Researcher: The target is FabG, the bacterial 3-oxoacyl-[acyl-carrier-protein] reductase. Its sequence, as modelled: MVLDVNLKGVFNLTRHVGPYMQAQGSGSVINISSVVGVFGNIGQANYAATKAGLIGLTKTWAKEFSMKGGNVRVNAIAPGYTMTDILKTVPQEMLDKFAAMTMLGRLGQPHEIASAALFLASDESGYITGQVLQVDGGMRL
The binder is a nanobody, with both chains numbered straight through from their first residue. Starting design: QVQLVESGGGLVQAGGSLRLSCAASGFTFGILAMAWYRQAPGKEREWVAAIIVENGRTKYADSVKGRFTISRDNAKNTVYLQMNSLKPEDTAVYYCYVISEGSYWGQGTQVTVSA

Folding the sequences together gives this model.
């Protein structure tokens, strides 16, 4: 129950922006997936399917947007449990459990996701495409 | 409805200044980062500057360091790019870019720097 509410709150909107961004002529498309899309989670079938679909689209669009000399890179970030305003309402006992599920022993912060996204958007990641970057503290299922 | 409204582009002489603005609205999920990209005629779109909303950390492309400053106004949910000491090589369409629950691009504003 609590896990379903918190995960839904962290990733409560799903957007398919890849084709739209290619039409805008962008050099980097970043999809926001989830560790739930990578691993699945009990009680989150629809969310998991949506987020897993973004992973498939990321890989497909990376291939398509590089065809015929194309220079649009396409990557996804799969965040783990991240301290958002919604997650701050979760009892501390559950936050401690989420933290224990990670190798780093803590939840992520929004700026840590933002930093990864900015790296993938910049020239510094110019050789990276078709990848799913898990920013999840080494979360173990 | 998500909207990104860019303004402040125009024609300027080399050595001059411009200030670009991008007003972001309609986001229900918090904005994580805002950035500026540019695309010159015949070239690929390139990153220019970024700011992380949570902690205000900024980063710049080497080609604009010391000349451009990115900042934001929390009250207006607006990001700015102050462009000083402009060069003809800065001529491009400048795009606002926002990371929230996904990534979003503005429509672009033209900056033209004459010799």
């Amino acid at each position: 129950m609590v896990l379903d509410v918190n995960l839904k709150g962290v990733f409560n909107l799903t957007r398919h922006v890849g084709p739209y961004m290619q039409a805008q002529g962008s050099g980097s498309v970043i999809n926001i997936s989830s560790v739930v899309g990578v691993f699945g989670n009990i009680g989150q079938a629809n969310y998991a399917a949506t987020k897993a679909g973004l992973i498939g689209l990321t890989k497909t669009w990376a291939k398509e947007f590089s065809m015929k000399g194309g220079n649009v890179r396409v990557n996804a970030i799969a965040p783990g449990y991240t301290m958002t305003d919604i997650l701050k309402t979760v009892p501390q006992e559950m936050l401690d459990k989420f933290a224990a599920m990670t190798m780093l022993g803590r939840l992520g912060q929004p700026h840590e996701i933002a930093s990864a996204a900015l790296f993938l958007a910049s020239d510094e990641s110019g050789y990276i495409t078709g990848q799913v970057l898990q920013v999840d503290g080494g979360m173990r299922l | 409805q998500v909207q990104l409204v860019e303004s402040g582009g125009g024609l300027v002489q080399a050595g001059g200044s411009l200030r670009l603005s991008c007003a972001a609205s309609g986001f229900t999920f918090g904005i994580l980062a805002m950035a500026w990209y540019r695309q010159a005629p015949g070239k690929e779109r390139e990153w220019v500057a970024a700011i992380i909303v949570e902690n205000g950390r900024t980063k710049y492309a080497d080609s604009v360091k010391g000349r451009f400053t990115i900042s934001r106004d929390n009250a207006k949910n607006t990001v700015y790019l102050q462009m000083n000491s402009l060069k003809p090589e800065d001529t491009a369409v400048y795009y606002c870019y926002v990371i929230s629950e996904g990534s979003y691009w503005g429509q672009g504003t033209q900056v033209t720097v004459s010799a």

Modeller: The structures, and every effect on binding we discuss, are plausible estimates from a structure prediction model; none of them has been measured.

Researcher: Trial 1 is L32A, in CDR1. What does the leucine do before the change?

Modeller: Leu32 packs against Pro110, Ile113 and Ala114 on a target helix. With alanine there, predicted affinity falls, and the model no longer settles on a clear placement for residue 32, so its new contacts can't be read. The likely reason is size: alanine offers much less greasy surface to a nonpolar patch. The starting design remains the best design so far.

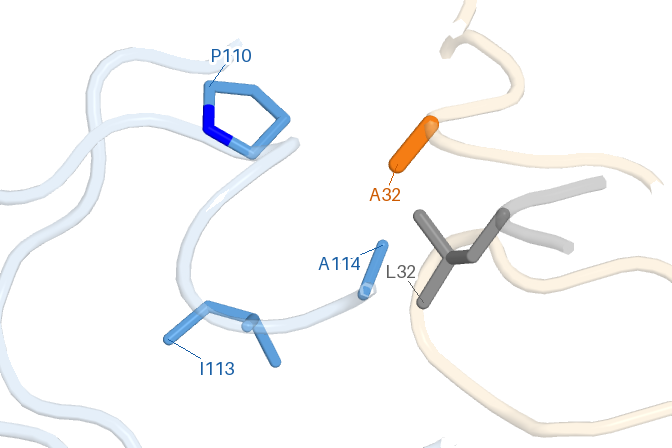
L32A in close-up, with the old side chain in gray, the new one in orange, and target residues Pro110, Ile113 and Ala114 in blue. Here and below, any dashes link polar atoms that lie close in one sampled model; the description keeps to bonds found in a majority of the models.

Researcher: Trial 2 is A35S, also in CDR1. Does Ala35 reach the target at all?

Modeller: Only just: it grazes the target's Leu118. The serine version comes out behind in the prediction, again without a pose firm enough to show what Ser35 touches. Serine is barely larger than alanine but polar, and a hydroxyl near a leucine is probably a poor match. The starting design is kept.

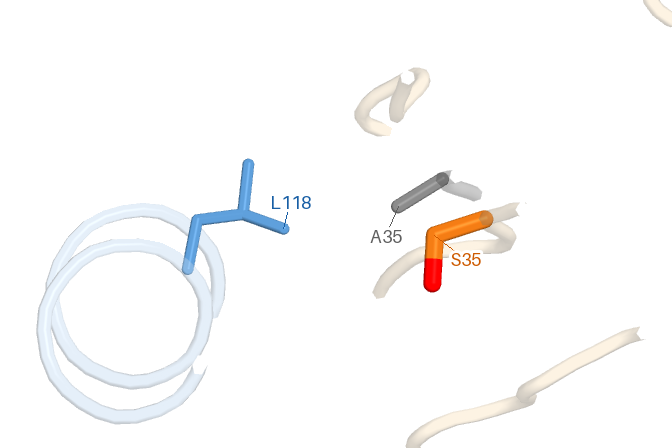
A35S in close-up, with target residue Leu118.

Researcher: Trial 3 moves to CDR3 with E101L. What is the glutamate's role?

Modeller: In the starting design Glu101 lies against the target's Leu13. Replacing it gives a predicted loss. On paper a leucine should suit Leu13 well, so the original contact doesn't explain the result, and the new side chain isn't placed reliably enough to help. What the mutation certainly removes is a negative charge, which may matter here. The starting design still leads.

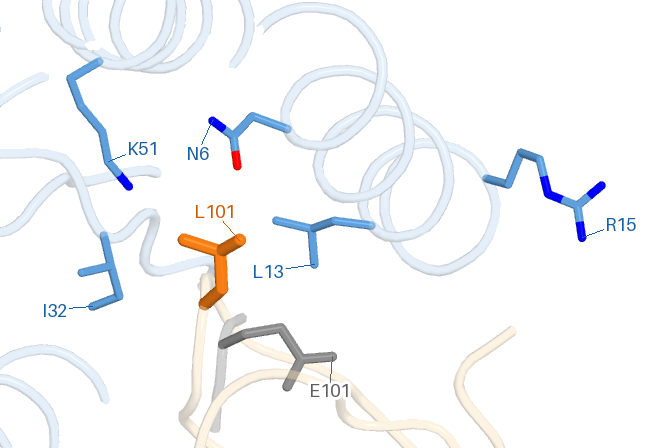
E101L in close-up, with target residues Asn6, Leu13, Arg15, Ile32 and Lys51.

Researcher: Trial 4 makes two mutations together: E54S in CDR2 and S103I in CDR3. What do those residues hold on to?

Modeller: Glu54 packs on Pro110 and His111, and its side chain hydrogen-bonds to the backbone of His111. The side chain of Ser103 hydrogen-bonds to the backbone of Ile30, on a target strand. For the pair, predicted binding is reduced, and neither new residue has a dependable position. Isoleucine cannot make a side-chain hydrogen bond, and serine is shorter than glutamate, so either change could be costly; this trial can't separate them. The starting design carries on.

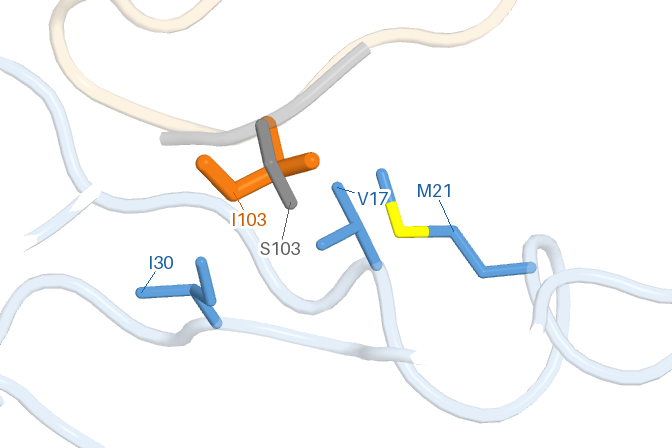
S103I from the double mutant, laid onto the earlier design's pose, with target residues Val17, Met21 and Ile30.

Researcher: Trial 5 is Y97R, in CDR3. What is near the tyrosine?

Modeller: Tyr97 makes light contact with Ser28, Ile30 and Ala121 of the target. The predicted effect of arginine is negative, and the model leaves Arg97 without a trustworthy set of contacts. One inference is that a long, charged chain is a poor substitute for an aromatic ring beside Ile30 and Ala121. The starting design stays in place.

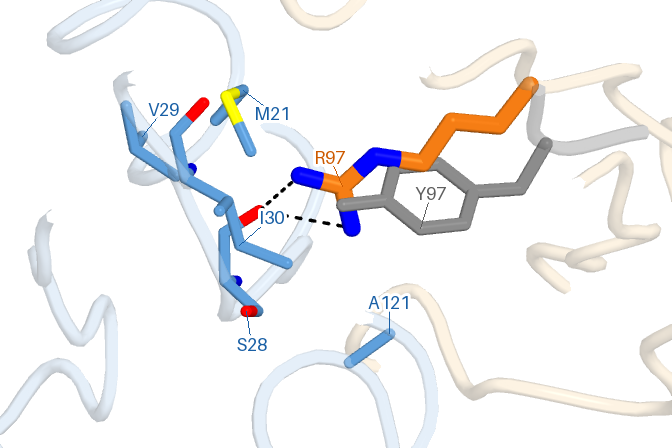
Y97R in close-up, with target residues Met21, Ser28, Val29, Ile30 and Ala121.

Researcher: Trial 6 brings S103I back, this time with N55L in CDR2. Does Asn55 matter much at the interface?

Modeller: Its contact is slight, a brush against His111, while Ser103 again has its side-chain hydrogen bond to the backbone of Ile30. This pair also lowers predicted affinity, and the new contacts are too uncertain to describe. Loss of the serine's hydrogen bond is a reasonable suspect, but N55L changes at the same time, so the blame can't be assigned. The starting design is still the one to build on.

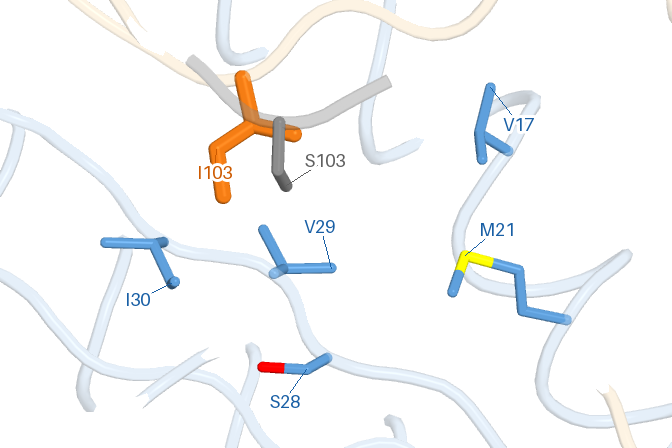
S103I from the pair with N55L, with target residues Val17, Met21, Ser28, Val29 and Ile30.

Researcher: Trial 7 is S103I by itself. What does that show?

Modeller: The residue at stake is the same Ser103, bonded through its side chain to the backbone of Ile30. Alone, the mutation still comes out behind in the prediction, though the model can't fix where Ile103 sits. So S103I is enough to cause a predicted loss, probably because a nonpolar side chain gives up that hydrogen bond. What E54S and N55L add remains unknown. The starting design is retained.

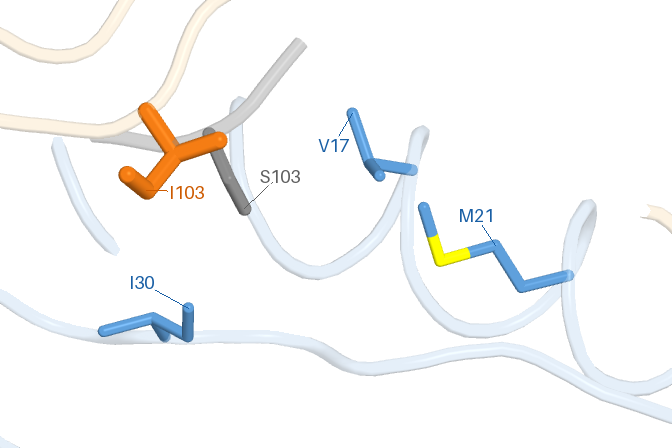
S103I as a single mutation, with target residues Val17, Met21 and Ile30.

Researcher: Trial 8 combines F29M in CDR1 with I99F in CDR3. What do the originals touch?

Modeller: Phe29 has a faint contact with Val10, and Ile99 packs on Ala117 in the target helix. Together the mutations bring a drop in predicted affinity, with no reliable view of either new side chain. Phenylalanine may be too bulky where isoleucine fits against a small alanine, but F29M could be responsible instead. The starting design remains the reference.

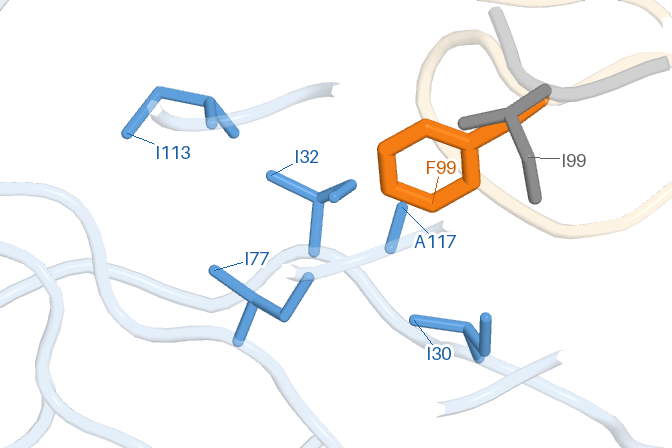
I99F from the double mutant, with target residues Ile30, Ile32, Ile77, Ile113 and Ala117.

Researcher: Trial 9 is K59R, in CDR2. Lysine and arginine are both positive, so what is at stake?

Modeller: Lys59 forms a salt bridge with the target's Glu124. With arginine, predicted affinity rises by a large margin. Arg59 keeps the salt bridge, and elsewhere the side chain of Tyr97 gains a hydrogen bond to the backbone of Ser28. Arginine can often hold a carboxylate through more hydrogen bonds than lysine can, which may help, but the listed contacts don't account for so large a gain. K59R is carried forward as the best design so far.

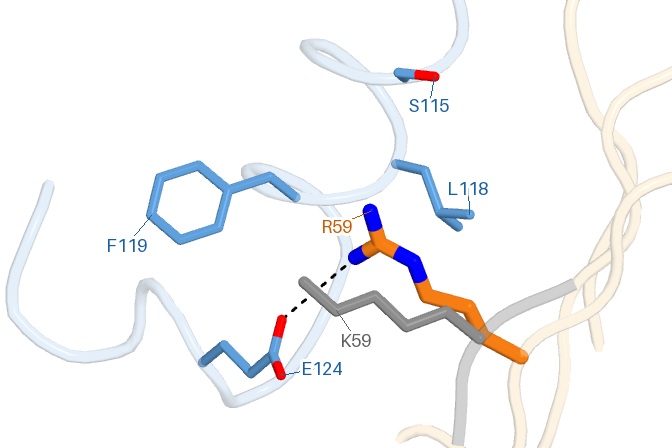
K59R in close-up, with target residues Ser115, Leu118, Phe119 and Glu124.

Researcher: Trial 10 adds A50G, in CDR2. What does that small side chain contribute?

Modeller: Ala50 packs on Leu118. Taking its methyl group away gives another large predicted gain. Gly50 now merely skims Leu118, and two other contacts go: Arg45 with Ser26, and Ile52 with Leu118. In return, Asn55 packs on His111, and the binder's Glu46 no longer sits close to the target's Asp123. Easing that repulsion between like charges may help, though the contacts as a whole don't explain the size of the effect. A50G joins K59R in the best design so far.

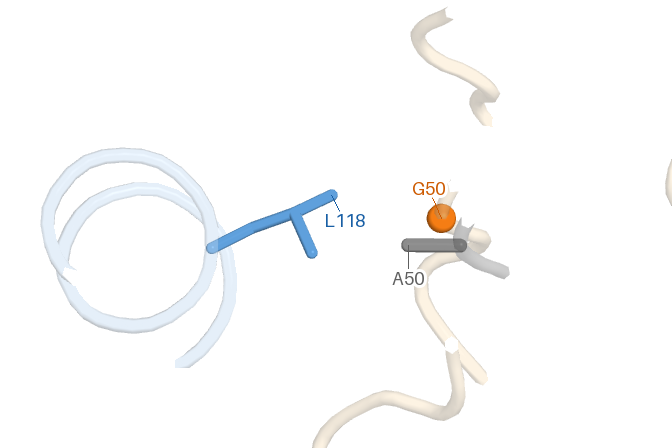
A50G in close-up, with target residue Leu118.

Researcher: Trial 11 has two mutations, A33V in CDR1 and G102M in CDR3. What are Ala33 and Gly102 doing?

Modeller: Very little: Ala33 just reaches Leu118, and Gly102 lightly touches Ile30, Asn31 and Ile32. The pair comes out ahead in the prediction, a plain gain. Val33 packs on Ala114 and Leu118, and Met102 on Arg15, His16 and Pro19. Arg45 also packs on Ala23 and Ser26, and its side chain hydrogen-bonds to the backbone of Gln22. Some contacts disappear: Ile52 and Asn55 with His111, and Tyr104 with Leu13. Larger nonpolar side chains probably cover more of the target, but the trial doesn't show which mutation matters more. Both enter the best design so far.

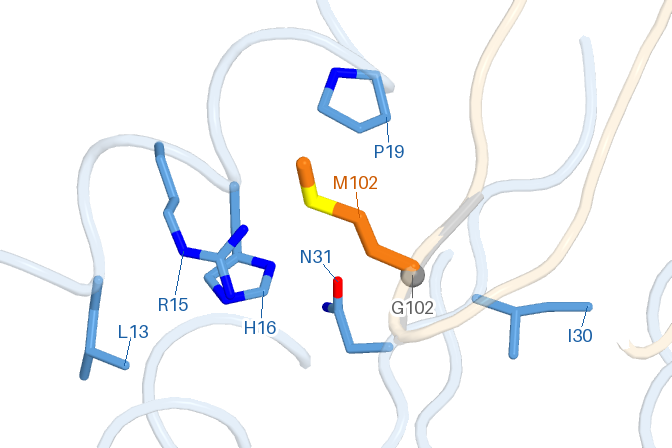
G102M from the double mutant, with target residues Leu13, Arg15, His16, Pro19, Ile30 and Asn31.

Researcher: Trial 12 is I52F, in CDR2. What does the isoleucine cover?

Modeller: Ile52 packs on Ala114, Ser115 and Leu118. Phenylalanine brings a large predicted loss. Yet Phe52 keeps all three contacts and adds His111. The damage shows elsewhere: Arg45 loses its hydrogen bond to the backbone of Gln22 and its packing on Ala23, and Trp47 comes away from Leu118. The bulkier ring may push the binder out of its best fit. The design from trial 11 stays in front.

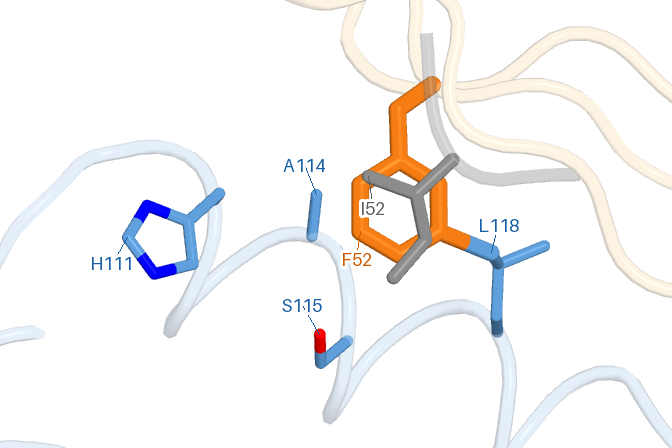
I52F in close-up, with target residues His111, Ala114, Ser115 and Leu118.

Researcher: Trial 13 returns to position 97 with Y97K. What does Tyr97 do in the current design?

Modeller: Its side chain hydrogen-bonds to the backbone of Ser28, and it packs on Ala121. With lysine, predicted binding is reduced. Lys97 keeps the hydrogen bond but not the packing on Ala121. Glu44 also loses contact with Ser26, and Arg45 loses its hold on Gln22 and Ala23. The retained hydrogen bond evidently isn't enough; the flat aromatic surface probably counts too. The mutation is not adopted.

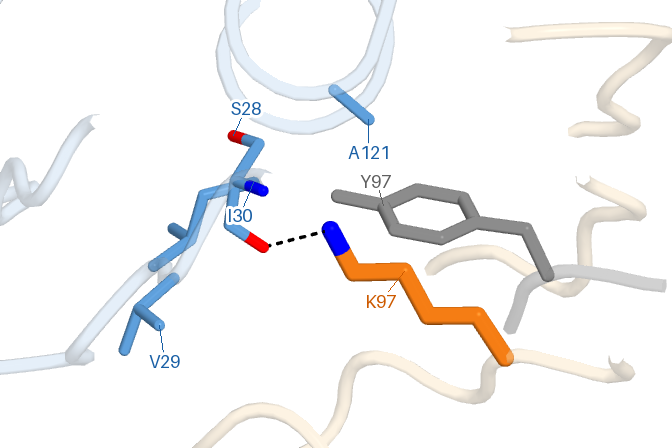
Y97K in close-up, with target residues Ser28, Val29, Ile30 and Ala121.

Researcher: Trial 14 is E101D, which keeps the charge but shortens the side chain. What does Glu101 hold now?

Modeller: It forms a salt bridge with the target's Arg15, and its backbone pairs with that of Ile32. Predicted binding is essentially unchanged with aspartate. The backbone pairing survives, while the salt bridge goes, along with the packing of Met102 on Arg15 and a hydrogen bond from the backbone of Trp105 to Gln22. Aspartate still carries a negative charge near Arg15, which may soften those losses. With no predicted advantage, it is left out, and Glu101 stays.

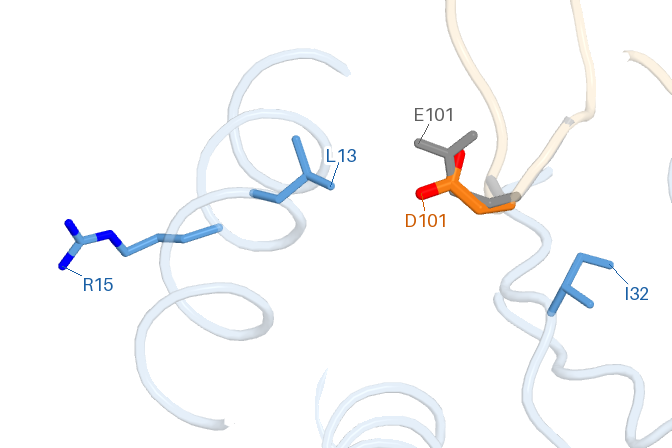
E101D in close-up, with target residues Leu13, Arg15 and Ile32.

Researcher: Trial 15 pairs E54R in CDR2 with I99L in CDR3. What are the existing contacts?

Modeller: Glu54 packs on Pro110 and His111 and hydrogen-bonds through its side chain to the backbone of His111; Ile99 packs on Ala117. The two mutations together lower predicted affinity. Arg54 retains only Pro110, while Leu99 keeps Ala117 and adds Ile30. Further off, Val33 loses Ala114, Arg45 loses Ala23, and Tyr97 loses its hydrogen bond to Ser28. The missing bond at His111 is a plausible cause, but I99L can't be cleared. The best design so far doesn't change.

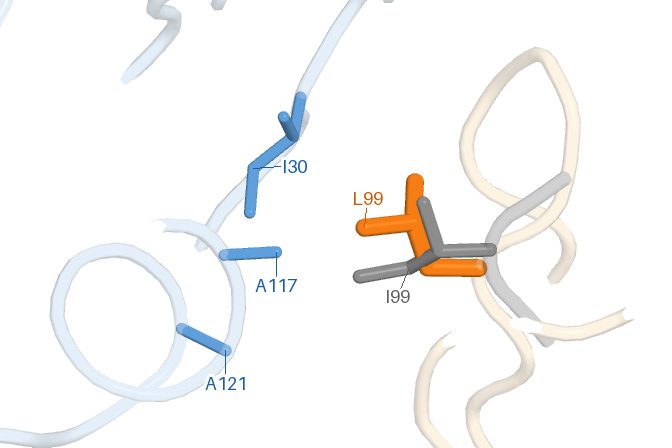
I99L from the double mutant, with target residues Ile30, Ala117 and Ala121.

Researcher: Trial 16 is E101I. What happens when the charge goes altogether?

Modeller: Glu101 starts with the same Arg15 salt bridge and backbone pairing to Ile32. Isoleucine gives a predicted loss. The backbone pairing holds and the salt bridge is gone. Met102 shifts from Arg15 to Leu13, and Arg45 drops its contacts with Gln22 and Ala23. Aspartate loses the salt bridge too without a predicted penalty, so the salt bridge alone can't be the whole story; a negative charge near Arg15 may be what helps. Glu101 is kept.

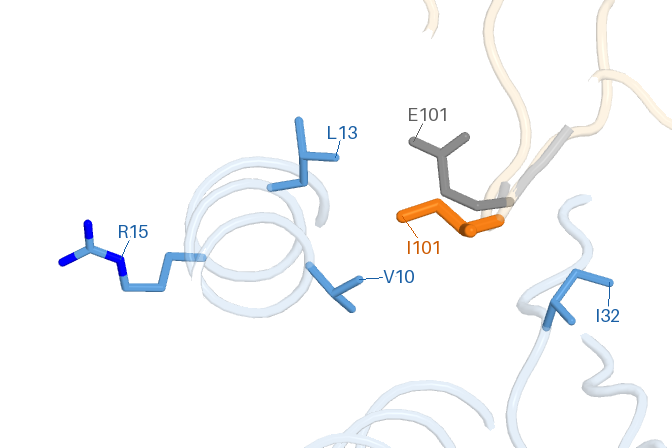
E101I in close-up, with target residues Val10, Leu13, Arg15 and Ile32.

Researcher: Trial 17 is Y97G, which strips the side chain from position 97. What could be lost?

Modeller: The hydrogen bond to the backbone of Ser28 and the packing on Ala121. The predicted effect is negative. Gly97 has no lasting contact with the target, and other contacts fail as well: Arg45 with Ala23, the Glu101 salt bridge with Arg15, and the backbone hydrogen bond from Trp105 to Gln22. Glycine simply has no side chain to do the tyrosine's work. Tyr97 remains.

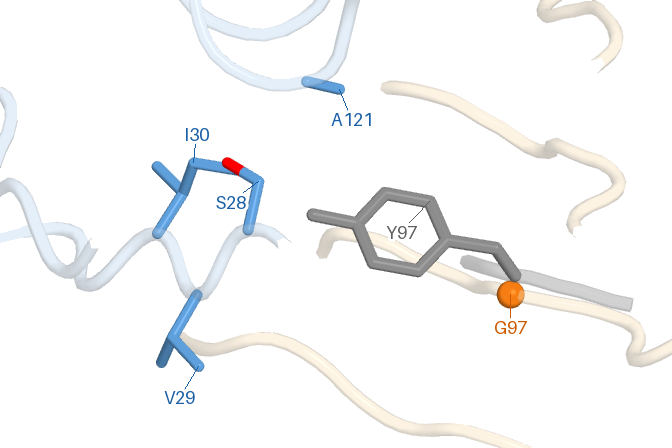
Y97G in close-up, with target residues Ser28, Val29, Ile30 and Ala121.

Researcher: Trial 18 is S103K, in CDR3. What does Ser103 do in this design?

Modeller: It packs on Val29, pairs backbone to backbone with Ile30, and hydrogen-bonds through its side chain to the Ile30 backbone. Lysine causes a large drop in predicted affinity. Lys103 still hydrogen-bonds to the backbone of Ile30, packs on that residue and adds a hydrogen bond to Asn31, but the backbone pairing and the Val29 contact are lost. Leu32 gains Pro110 and Ile113, and Arg45 gains a backbone pairing with Gly25. Against that, Tyr37 loses its hydrogen bond to the backbone of Ala121, Glu44 loses Ser26, and Arg45 loses Gln22. A long, charged chain probably disturbs the close strand contact that a small serine allows. The mutation is dropped.

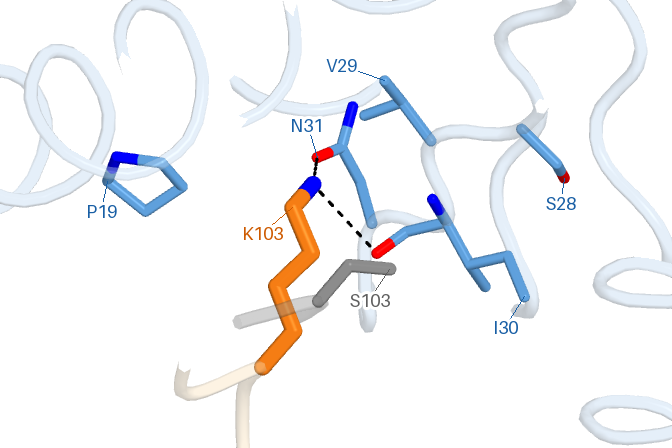
S103K in close-up, with target residues Pro19, Ser28, Val29, Ile30 and Asn31.

Researcher: Which design finishes as the best overall?

Modeller: The one from trial 11, which carries K59R, A50G, A33V and G102M. Its predicted affinity is far above that of the starting design. Final sequence: QVQLVESGGGLVQAGGSLRLSCAASGFTFGILVMAWYRQAPGKEREWVAGIIVENGRTRYADSVKGRFTISRDNAKNTVYLQMNSLKPEDTAVYYCYVISEMSYWGQGTQVTVSA

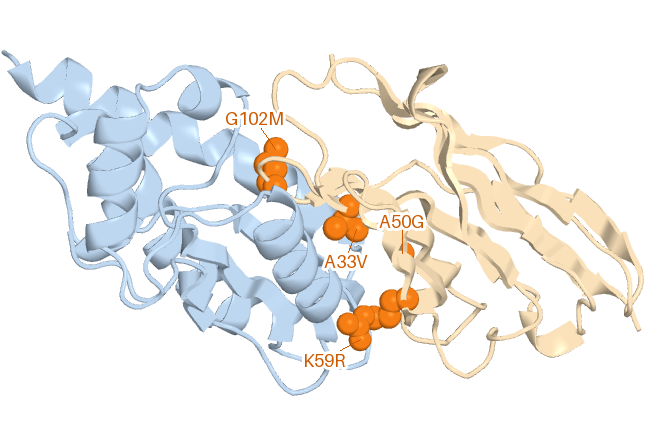
The whole final complex, with the target in pale blue, the binder in pale orange, and the side chains that differ from the start as orange spheres.

Researcher: What does this target want from a binder?

Modeller: The predictions favor a nonpolar face against the helix from Pro110 to Ala121. Leu32 should stay larger than alanine, and Ile52 fits better than phenylalanine. Ile99 also packs there, but its replacements were tried only alongside other mutations, so its preference is less certain. The same doubt covers valine at 33 and methionine at 102, which were helpful as a pair. At position 50, close to that helix, glycine is favored over alanine.

Along the strand from Ser26 to Ile32, CDR3 needs a precise fit. Position 97 wants tyrosine, which offers both a hydrogen bond and an aromatic surface; arginine, lysine and glycine all fare worse. Position 103 wants a small polar serine, not isoleucine or lysine. Position 101 favors an acidic side chain, with glutamate and aspartate about equal and leucine and isoleucine worse.

At the edges, arginine at 59 is strongly favored over lysine opposite Glu124. Glu54 bonds to the backbone of His111 and looks worth keeping, though it was never changed alone. In the framework, Tyr37, Glu44, Arg45, Trp47 and Trp105 also touch the target. None was mutated, but Arg45 loses contacts in many of the weaker predictions.

What to avoid, then, is bulk at 52, charge or bulk at 103, and the loss of the ring at 97. A new contact is no guarantee either: I52F and S103K both gain some, yet both fall far behind in the prediction.